# An antibody Fv against the Lj965 prophage protein

The surface that this antibody covers on the Lj965 prophage protein comprises several strands, a glycine-containing loop and a helical face bearing both basic and hydrophobic side chains.

Target sequence: MMLRTNKSIAISGRSMVEDKQVATFNANIYEANASGGSDNINMIITDRDLYDKNKSAVRKDLQDFQAKVWSAQDEVMAENDEKTSES

Starting design: VH: QVQLVESGGGVVRPGRSLRLSCAASGFDDVETNSNWVRQAPGKGLEWVAYINILGNQKYYRDSVKGRFTISRDDSKNTLYLQMNSLRTEDTAVYYCARKYNEAVPDSDPEVYYFVWGLGTTVTVSS VL: DIVMTQSPLSLSVTPGEPASISCRSSQSLLDANGNILLDWYLQKPGHSPQLLIYLASKRDSGVPDRFSGSGSGTEYTLKISRVEAEDVGVYYCMQYLQAPLTFGQGTKLEIK

A model of the two together, with the target as the first chain:
């Protein structure tokens, strides 16, 4: 018998304008699908008027968030490759 | 009221092309995780294509890879599916399904659900 | 791909009686935040799919409270406490934990 584990990482972020939240970002990374899964990035707009006035800045924040998610995915993929070495 | 309306369906012969559009009503931003899902006559729902929120990741079911292209035009608030080299097995009602991306009053701000369009029919027959 | 398996594939129910539809996934649909990324849809004849339940257990706005969802592990259930005539159609579960989105085969509900 052996312990089987499944690791997941939750990453969240916020896009802000002068201390007001414009959008929230969420992503989840799962060990089981790290090698072939989607980035699973979600954004929720929490202030539509500020979003419409600041689309470029929010998009840049989202791009930065995606880079963080992809970096975390790369780490999970490296760990997964070590685990699958015995299969 | 948020509503999605597909258009561009029709009857075509195999090998031809169609371009489906999905226009939003009640919100004016297409920057959401978006999908095309289809349903052949008398069959279940089948995912076809995905474009992520940034538009820089696109995924397709294997049977449409190389023939279908998902895209969007932010200036027109419209999602597209370009369908080339159509086959009889592509006959279906095509729906767009877009993740709702605004906070809903009295709801958990992490709510993830999809708004579905009304569907547009594509018939590929010889 | 995450395989979704529904049972039964059809139901015939006397009005006023309960109905239960199950959906099994080939892997857990639990995300790192503790949410179960599974929706239930009803497709009435001639219509697009209508969201009933999201996150496995939360009713969409305007959905009657006779509809409820539950589940754990890889097994999920939609229950209708008292079936009414307007509940006729095909019910689908859908996972959205990862692409591609995948659906159960559908459960056709009919009135006896």
């Amino acid at each position: 018998m052996m312990l089987r584990t499944n690791k997941s990482i939750a990453i969240s972020g916020r896009s802000m304008v002068e201390d007001k939240q414009v959008a929230t970002f969420n992503a989840n990374i799962y060990e089981a699908n790290a090698s072939g899964g989607s980035d699973n990035i979600n954004m929720i707009i929490t202030d539509r008027d500020l979003y419409d006035k600041n689309k470029s800045a929010v998009r840049k924040d989202l791009q930065d968030f995606q880079a963080k998610v992809w970096s975390a995915q790369d780490e999970v993929m490296a760990e997964n490759d070590e685990k699958t070495s015995e299969s | 009221q948020v509503q999605l309306v597909e258009s561009g369906g029709g009857v075509v012969r195999p090998g031809r092309s169609l371009r489906l559009s999905c226009a939003a009503s009640g919100f004016d931003d297409v920057e959401t995780n978006s999908n095309w899902v289809r349903q052949a006559p008398g069959k279940g729902l089948e995912w076809v294509a995905y474009i992520n929120i940034l538009g820089n990741q696109k995924y397709y079911r294997d049977s449409v890879k190389g023939r279908f292209t998902i895209s969007r035009d932010d200036s027109k608030n419209t999602l597209y599916l370009q369908m080339n080299s159509l086959r009889t097995e592509d006959t279906a009602v095509y729906y767009c399904a877009r993740k709702y991306n605004e906070a809903v009053p009295d709801s958990d701000p992490e709510v993830y659900y999809f708004v579905w369009g009304l569907g547009t029919t594509v018939t590929v027959s010889s | 791909d995450i395989v979704m398996t529904q049972s039964p594939l059809s139901l015939s129910v006397t009005p006023g009686e309960p109905a239960s539809i199950s959906c099994r996934s080939s892997q857990s649909l639990l995300d790192a935040n503790g949410n179960i990324l599974l929706d239930w849809y009803l497709q009435k004849p001639g219509h697009s799919p209508q969201l009933l339940i999201y996150l496995a257990s939360k009713r969409d706005s305007g959905v009657p409270d006779r509809f409820s969802g539950s589940g754990s592990g890889t097994e999920y259930t939609l229950k209708i406490s008292r079936v009414e005539a307007e509940d006729v159609g095909v019910y689908y579960c859908m996972q959205y934990l990862q692409a591609p989105l995948t659906f159960g085969q559908g459960t056709k509900l009919e009135i006896k």

All structures and binding changes described here are computed predictions, not measurements. Binder residues are marked HC (heavy chain) or LC (light chain), and all others belong to the target. Numbering is sequential along each chain.

Initially, acidic residues in CDR-H1 pair with target Arg48 and Arg59, while CDR-H2 spans Asp39 and the helix around Leu62. CDR-H3 meets the strand containing Ile45, and the light chain lies over Ala10 and Tyr30.

## CDR-H3 and the surrounding loops

When HC D29E and HC Y112S are introduced into the starting design, predicted binding is weakened. HC Asp29 pairs with Arg48 and rests against Tyr51, whereas the longer glutamate reaches Lys55 instead. Serine loses the tyrosine's hydrogen bond to Asn26 and its packing against Asn42. Either substitution could contribute, and neither is kept.

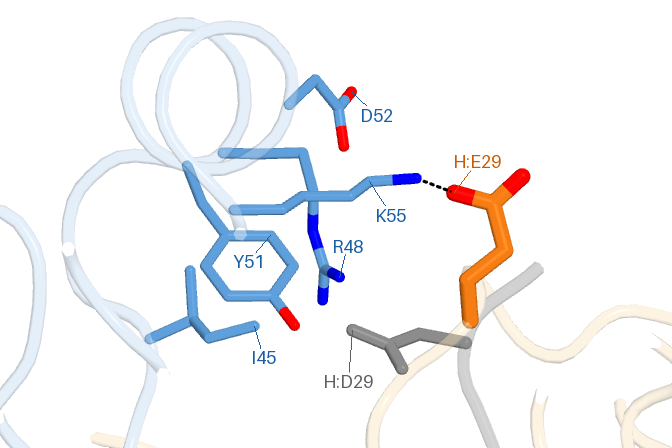
HC D29E is shown near target Arg48, Tyr51 and Lys55, with the old side chain gray, the new one orange and target residues blue. Only one of the repeated predictions is pictured each time, with dashes for its possible hydrogen bonds; only those that persist from model to model count as bonds in the text.

With LC A99H, the mutant likely ranks alongside the starting design as a binder. Alanine only grazes Ser38, while the larger histidine lies against Asp39. Nearby contacts are exchanged, perhaps evenly: HC Tyr50 gains a hydrogen bond to the Asp39 backbone as HC Asn52 loses its bond to that residue. Alanine stays.

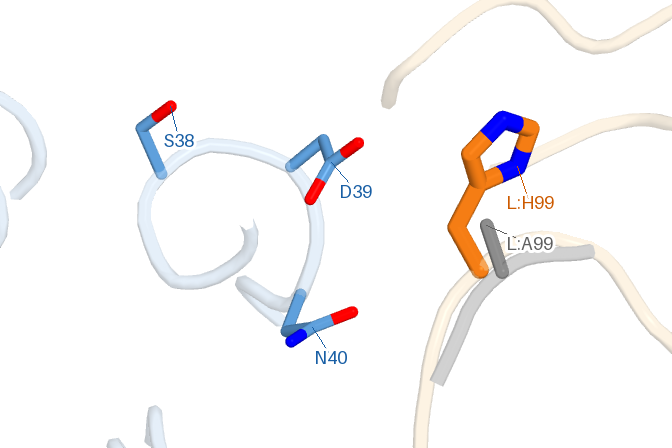
LC A99H is shown beside target Ser38, Asp39 and Asn40.

The binder bearing HC Y112T and LC Q98L is predicted to engage the target about as tightly as the starting design does. Threonine gives up the contacts with Asn26 and Asn42. Leucine replaces a hydrogen bond to target Asn33 with packing against that residue and Tyr30. The effects may be small or may cancel, and the pair is set aside.

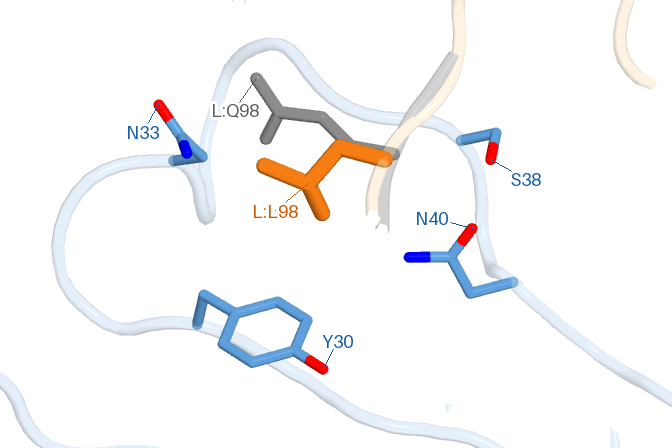
LC Q98L is shown near target Tyr30 and Asn33.

Following HC V30D and LC A32P, the binder is expected to hold the target about as tightly as before. Neither residue at HC position 30 makes a lasting contact. Proline preserves the contact with Ala10 but trades a backbone hydrogen bond to Asn28 for packing. HC Asp28 and HC Asp29 also lose their salt bridges to Arg48. Neither substitution is retained.

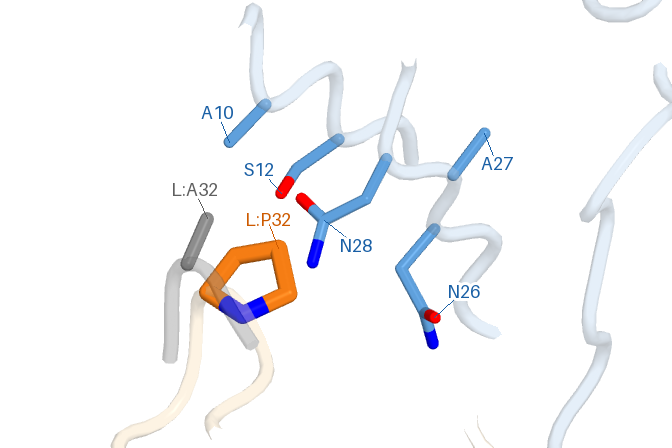
LC A32P is shown near target Ala10 and Asn28, with the old binder laid onto the new pose.

When HC Y112A is introduced alone, predicted binding is essentially unchanged. Alanine cannot reach Asn26 or Asn42 and merely brushes Ile44. The ring thus appears dispensable in this pose, which suggests, without proving, that HC D29E caused the earlier loss. The starting design remains the best so far.

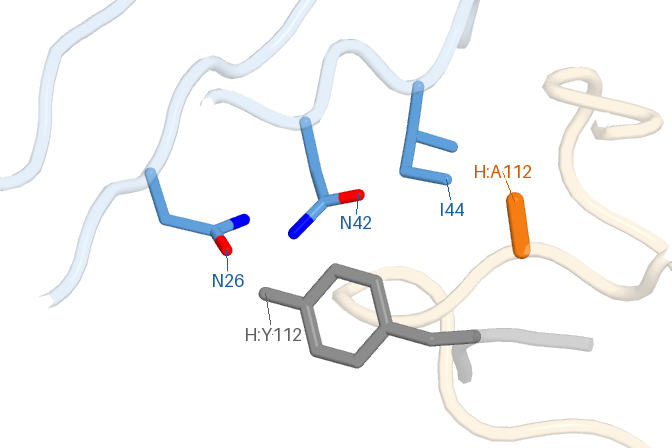
HC Y112A is shown with target Asn26, Asn42 and Ile44.

## The target strand from Asn42 to Ile45

With HC N101A, the mutant likely ranks above the starting design as a binder. The asparagine's backbone bonds to that of Ile45, whereas alanine has no stable target contact. HC Asp29 takes over the bond and packs against Ile45, and HC Asp28 exchanges its salt bridge to Arg48 for a backbone hydrogen bond. The benefit is probably indirect, arising as CDR-H1 pairs with the strand's edge. This mutant becomes the best design so far.

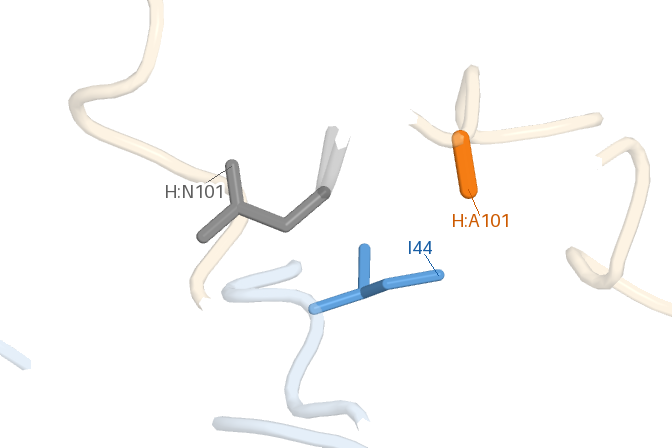
HC N101A is shown near target Ile44, with the old binder laid onto the new pose.

The binder bearing an added HC Y112Q is predicted to engage the target less tightly than the best design so far. Glutamine hydrogen-bonds to Asn42 in place of Asn26, and the backbone bonds from HC Asp29 to Ile45 and HC Glu31 to Met43 disappear. Although dispensable earlier, the tyrosine may help support the new CDR-H1 arrangement, and it stays.

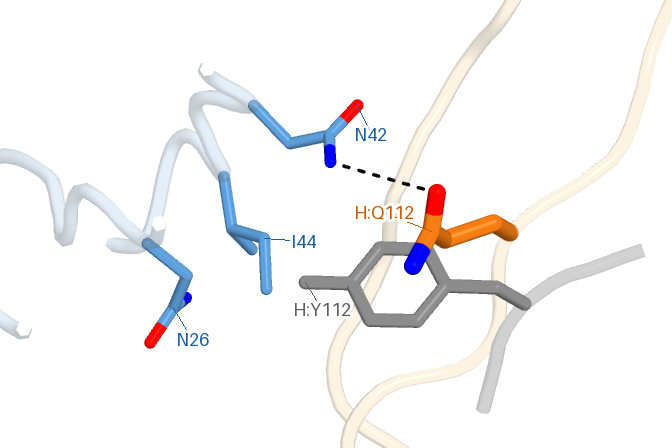
HC Y112Q is shown with target Asn26, Asn42 and Ile44.

## The helical face and the Asp39 loop

Following HC L54Y, the binder is expected to hold the target far less tightly. Leucine nestles against Leu62, Gln63 and Gln66, but the tyrosine mutant cannot be placed reliably on the target. A bulky, rigid ring may not fit against this helix, though there are no dependable new contacts to confirm that. Leucine is retained.

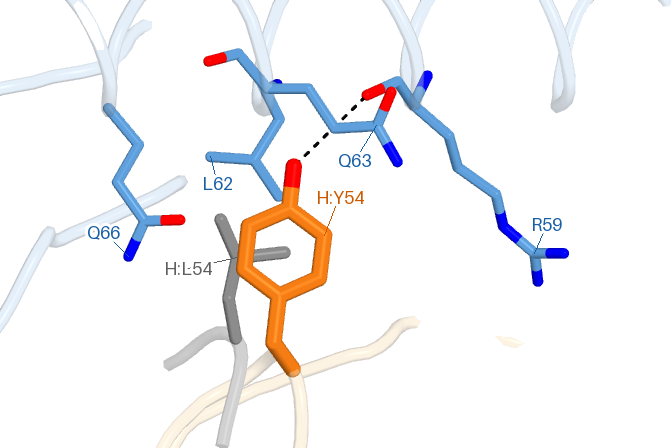
HC L54Y is shown with target Arg59, Leu62, Gln63 and Gln66.

When HC D29L and HC Q57V are introduced into the best design so far, predicted binding is essentially unchanged. Leucine abandons Ile45 and Arg48. Valine still touches Asp39 but lacks the amide that bonds to the backbones of Gly37 and Asp39. The binder shifts, and new salt bridges from HC Asp28 to Lys55 and HC Glu31 to Arg48 may compensate. The pair is not carried forward.

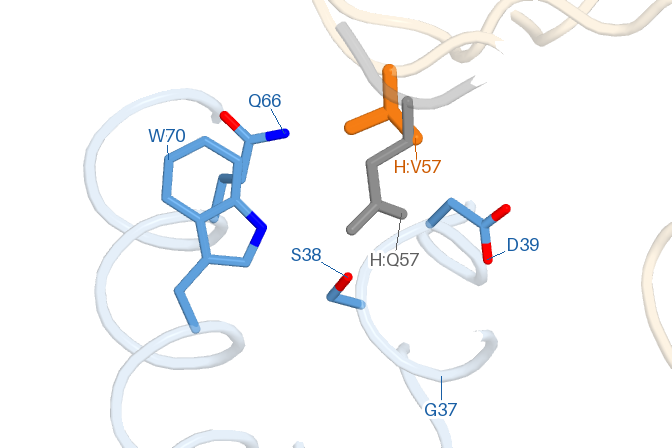
HC Q57V is shown near target Gly37, Asp39 and Trp70.

## The strand surface and its borders

With LC N33I, the mutant likely ranks far below the best design so far as a binder. Asparagine lightly touches Ala10 and Asn28, while isoleucine skims Asn26 and Ile44 in a shifted pose. CDR-H1 loses its backbone bonds to Ile45 and Arg48, suggesting that this peripheral polar residue influences how the whole antibody sits. Asparagine stays.

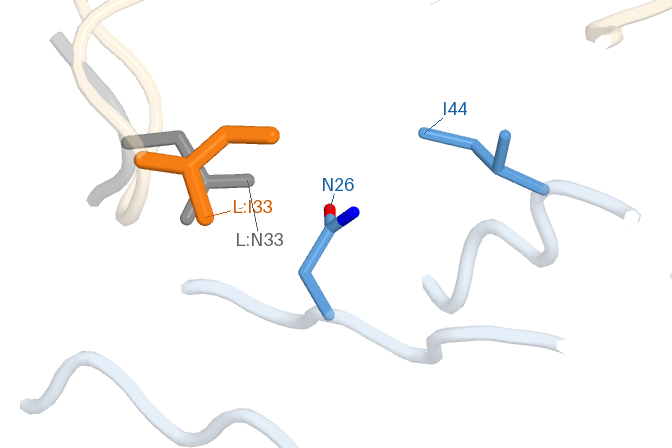
LC N33I is shown near target Asn26 and Ile44, with the old binder laid onto the new pose.

The binder bearing HC E31L and HC Q57I is predicted to engage the target less tightly than the best design so far. Leucine makes only glancing contacts where glutamate bonds to the Met43 backbone and pairs with Arg59. Isoleucine touches Asp39 without the glutamine's hydrogen bonds. Lost polar contacts at either site could explain the decline, and both substitutions are dropped.

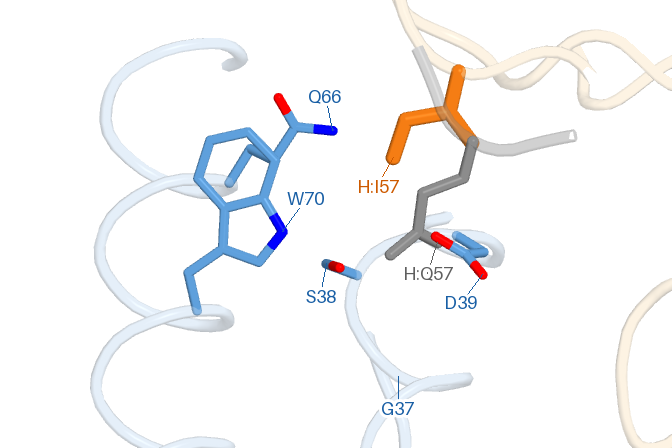
HC Q57I is shown near target Gly37, Asp39 and Trp70.

Following HC V30F, the binder is expected to hold the target less tightly. Valine just reaches Met43, and phenylalanine finds no lasting partner. Both flanking binder residues lose their backbone bonds to the target strand, so the large ring probably disturbs the paired conformation of CDR-H1. Valine is kept.

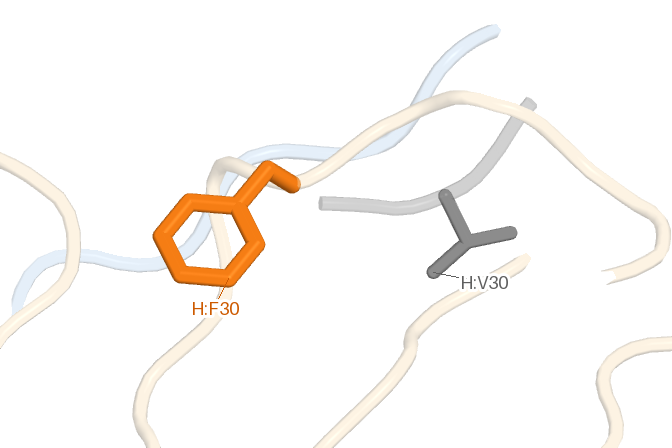
HC V30F is shown with the old binder laid onto the new pose and no target residue close enough to draw.

When HC K99G and HC E110K are introduced, predicted binding is greatly weakened. HC Lys99 only grazes Asn42, and neither HC Glu110 nor either replacement has a steady partner, so direct contacts explain little. Added flexibility or altered charge may reshape CDR-H3, since the pose shifts and CDR-H2 loses bonds to the Gly36 and Gly37 backbones. Both are discarded.

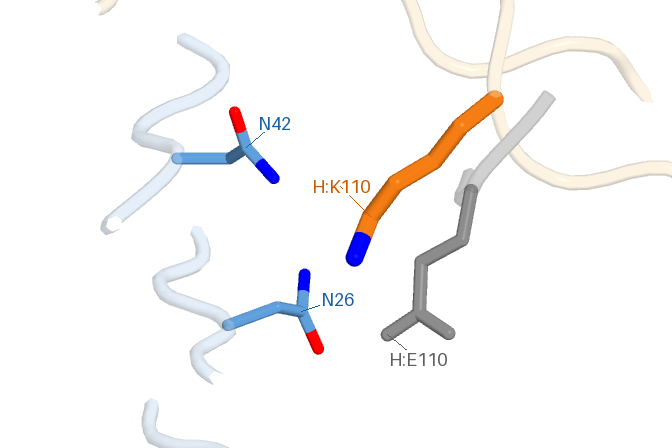
HC E110K is shown near target Asn26 and Asn42.

## The Tyr30 patch and the heavy-chain polar contacts

With LC A32P and LC Q98L together, the mutant likely ranks above the best design so far as a binder. Proline gives up the alanine's backbone bond to Ser8 but extends its packing from Ser8, Ile9 and Ala10 to Asn28 and Tyr30. Leucine lies against target Tyr30 and Asn33, where glutamine touches target Ala32. Nonpolar packing around the Tyr30 ring plausibly explains the gain. Both substitutions appear earlier in neutral pairs, and neither is tested alone, so the credit belongs to the combination, which is carried forward.

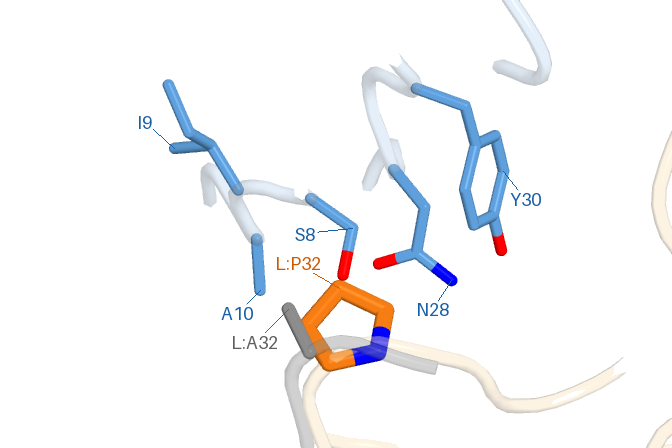
LC A32P is shown with target Ser8, Ile9, Ala10, Asn28 and Tyr30.

The binder bearing HC D29I and HC E31N is predicted to engage the target far less tightly than this new best design. Isoleucine loses the aspartate's hold on Ile45 and Arg48. Asparagine still contacts Met43 and gains a hydrogen bond to Tyr51, but lacks the Met43 backbone bond and the Arg59 salt bridge. Losing strand pairing and charge pairing together is the probable cost, and both acidic residues stay.

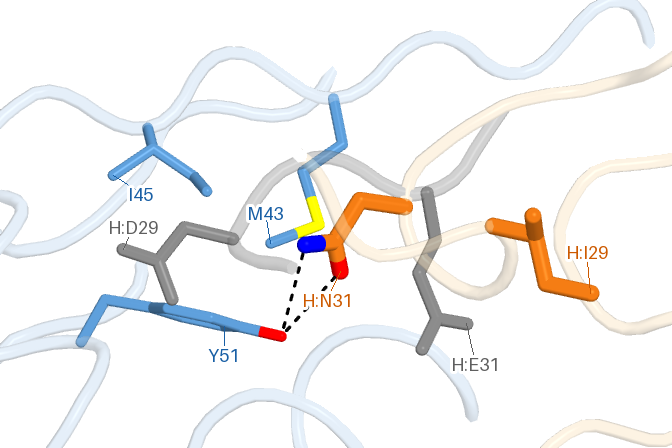
HC D29I and HC E31N are shown near target Met43, Ile45 and Tyr51, with the old binder laid onto the new pose.

Following HC Q57I and HC E110P, the binder is expected to hold the target less tightly. Isoleucine retains contact with Trp70 but cannot make the glutamine's bonds to Gly37 and Asp39. Proline keeps the Ile44 contact that HC Glu110 now makes and adds Asn26, while HC Tyr112 loses its bond there. Either loss of hydrogen bonding may matter, and neither substitution is kept.

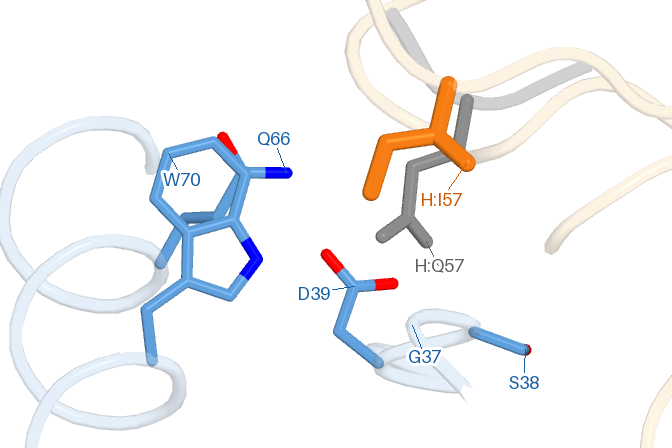
HC Q57I is shown with target Gly37, Ser38, Asp39 and Trp70.

## The whole interface

The best design overall carries HC N101A, LC A32P and LC Q98L. It is predicted to bind far better than the starting design, with moderate confidence in the modelled interface.

Final design: VH: QVQLVESGGGVVRPGRSLRLSCAASGFDDVETNSNWVRQAPGKGLEWVAYINILGNQKYYRDSVKGRFTISRDDSKNTLYLQMNSLRTEDTAVYYCARKYAEAVPDSDPEVYYFVWGLGTTVTVSS VL: DIVMTQSPLSLSVTPGEPASISCRSSQSLLDPNGNILLDWYLQKPGHSPQLLIYLASKRDSGVPDRFSGSGSGTEYTLKISRVEAEDVGVYYCMQYLLAPLTFGQGTKLEIK

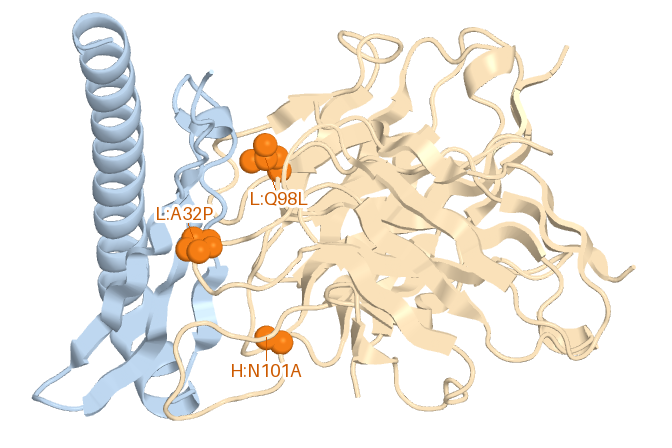
The final complex is shown with the target pale blue, the binder pale orange and side chains that differ from the start as orange spheres.

The predictions favor a CDR-H1 backbone paired with target Met43 and Ile45, with acidic HC Asp29 and HC Glu31 facing Arg48 and Arg59. Alanine at HC position 101 promotes this arrangement, and HC Val30 and HC Tyr112 appear to support it. In CDR-H2, they favor aliphatic HC Leu54 against the helix and, less certainly, the amide of HC Gln57 against the Asp39 loop. Around target Tyr30, they favor nonpolar LC Pro32 and LC Leu98 together.

They disfavor the aromatic replacements tried at HC positions 30 and 54, isoleucine in place of polar LC Asn33, and HC K99G combined with HC E110K. Exchanging the heavy chain's polar contacts for hydrophobic side chains is neutral at best in the pairs tried. Even residues that scarcely touch the target call for caution, because replacing them can undo predicted backbone hydrogen bonds elsewhere in the interface.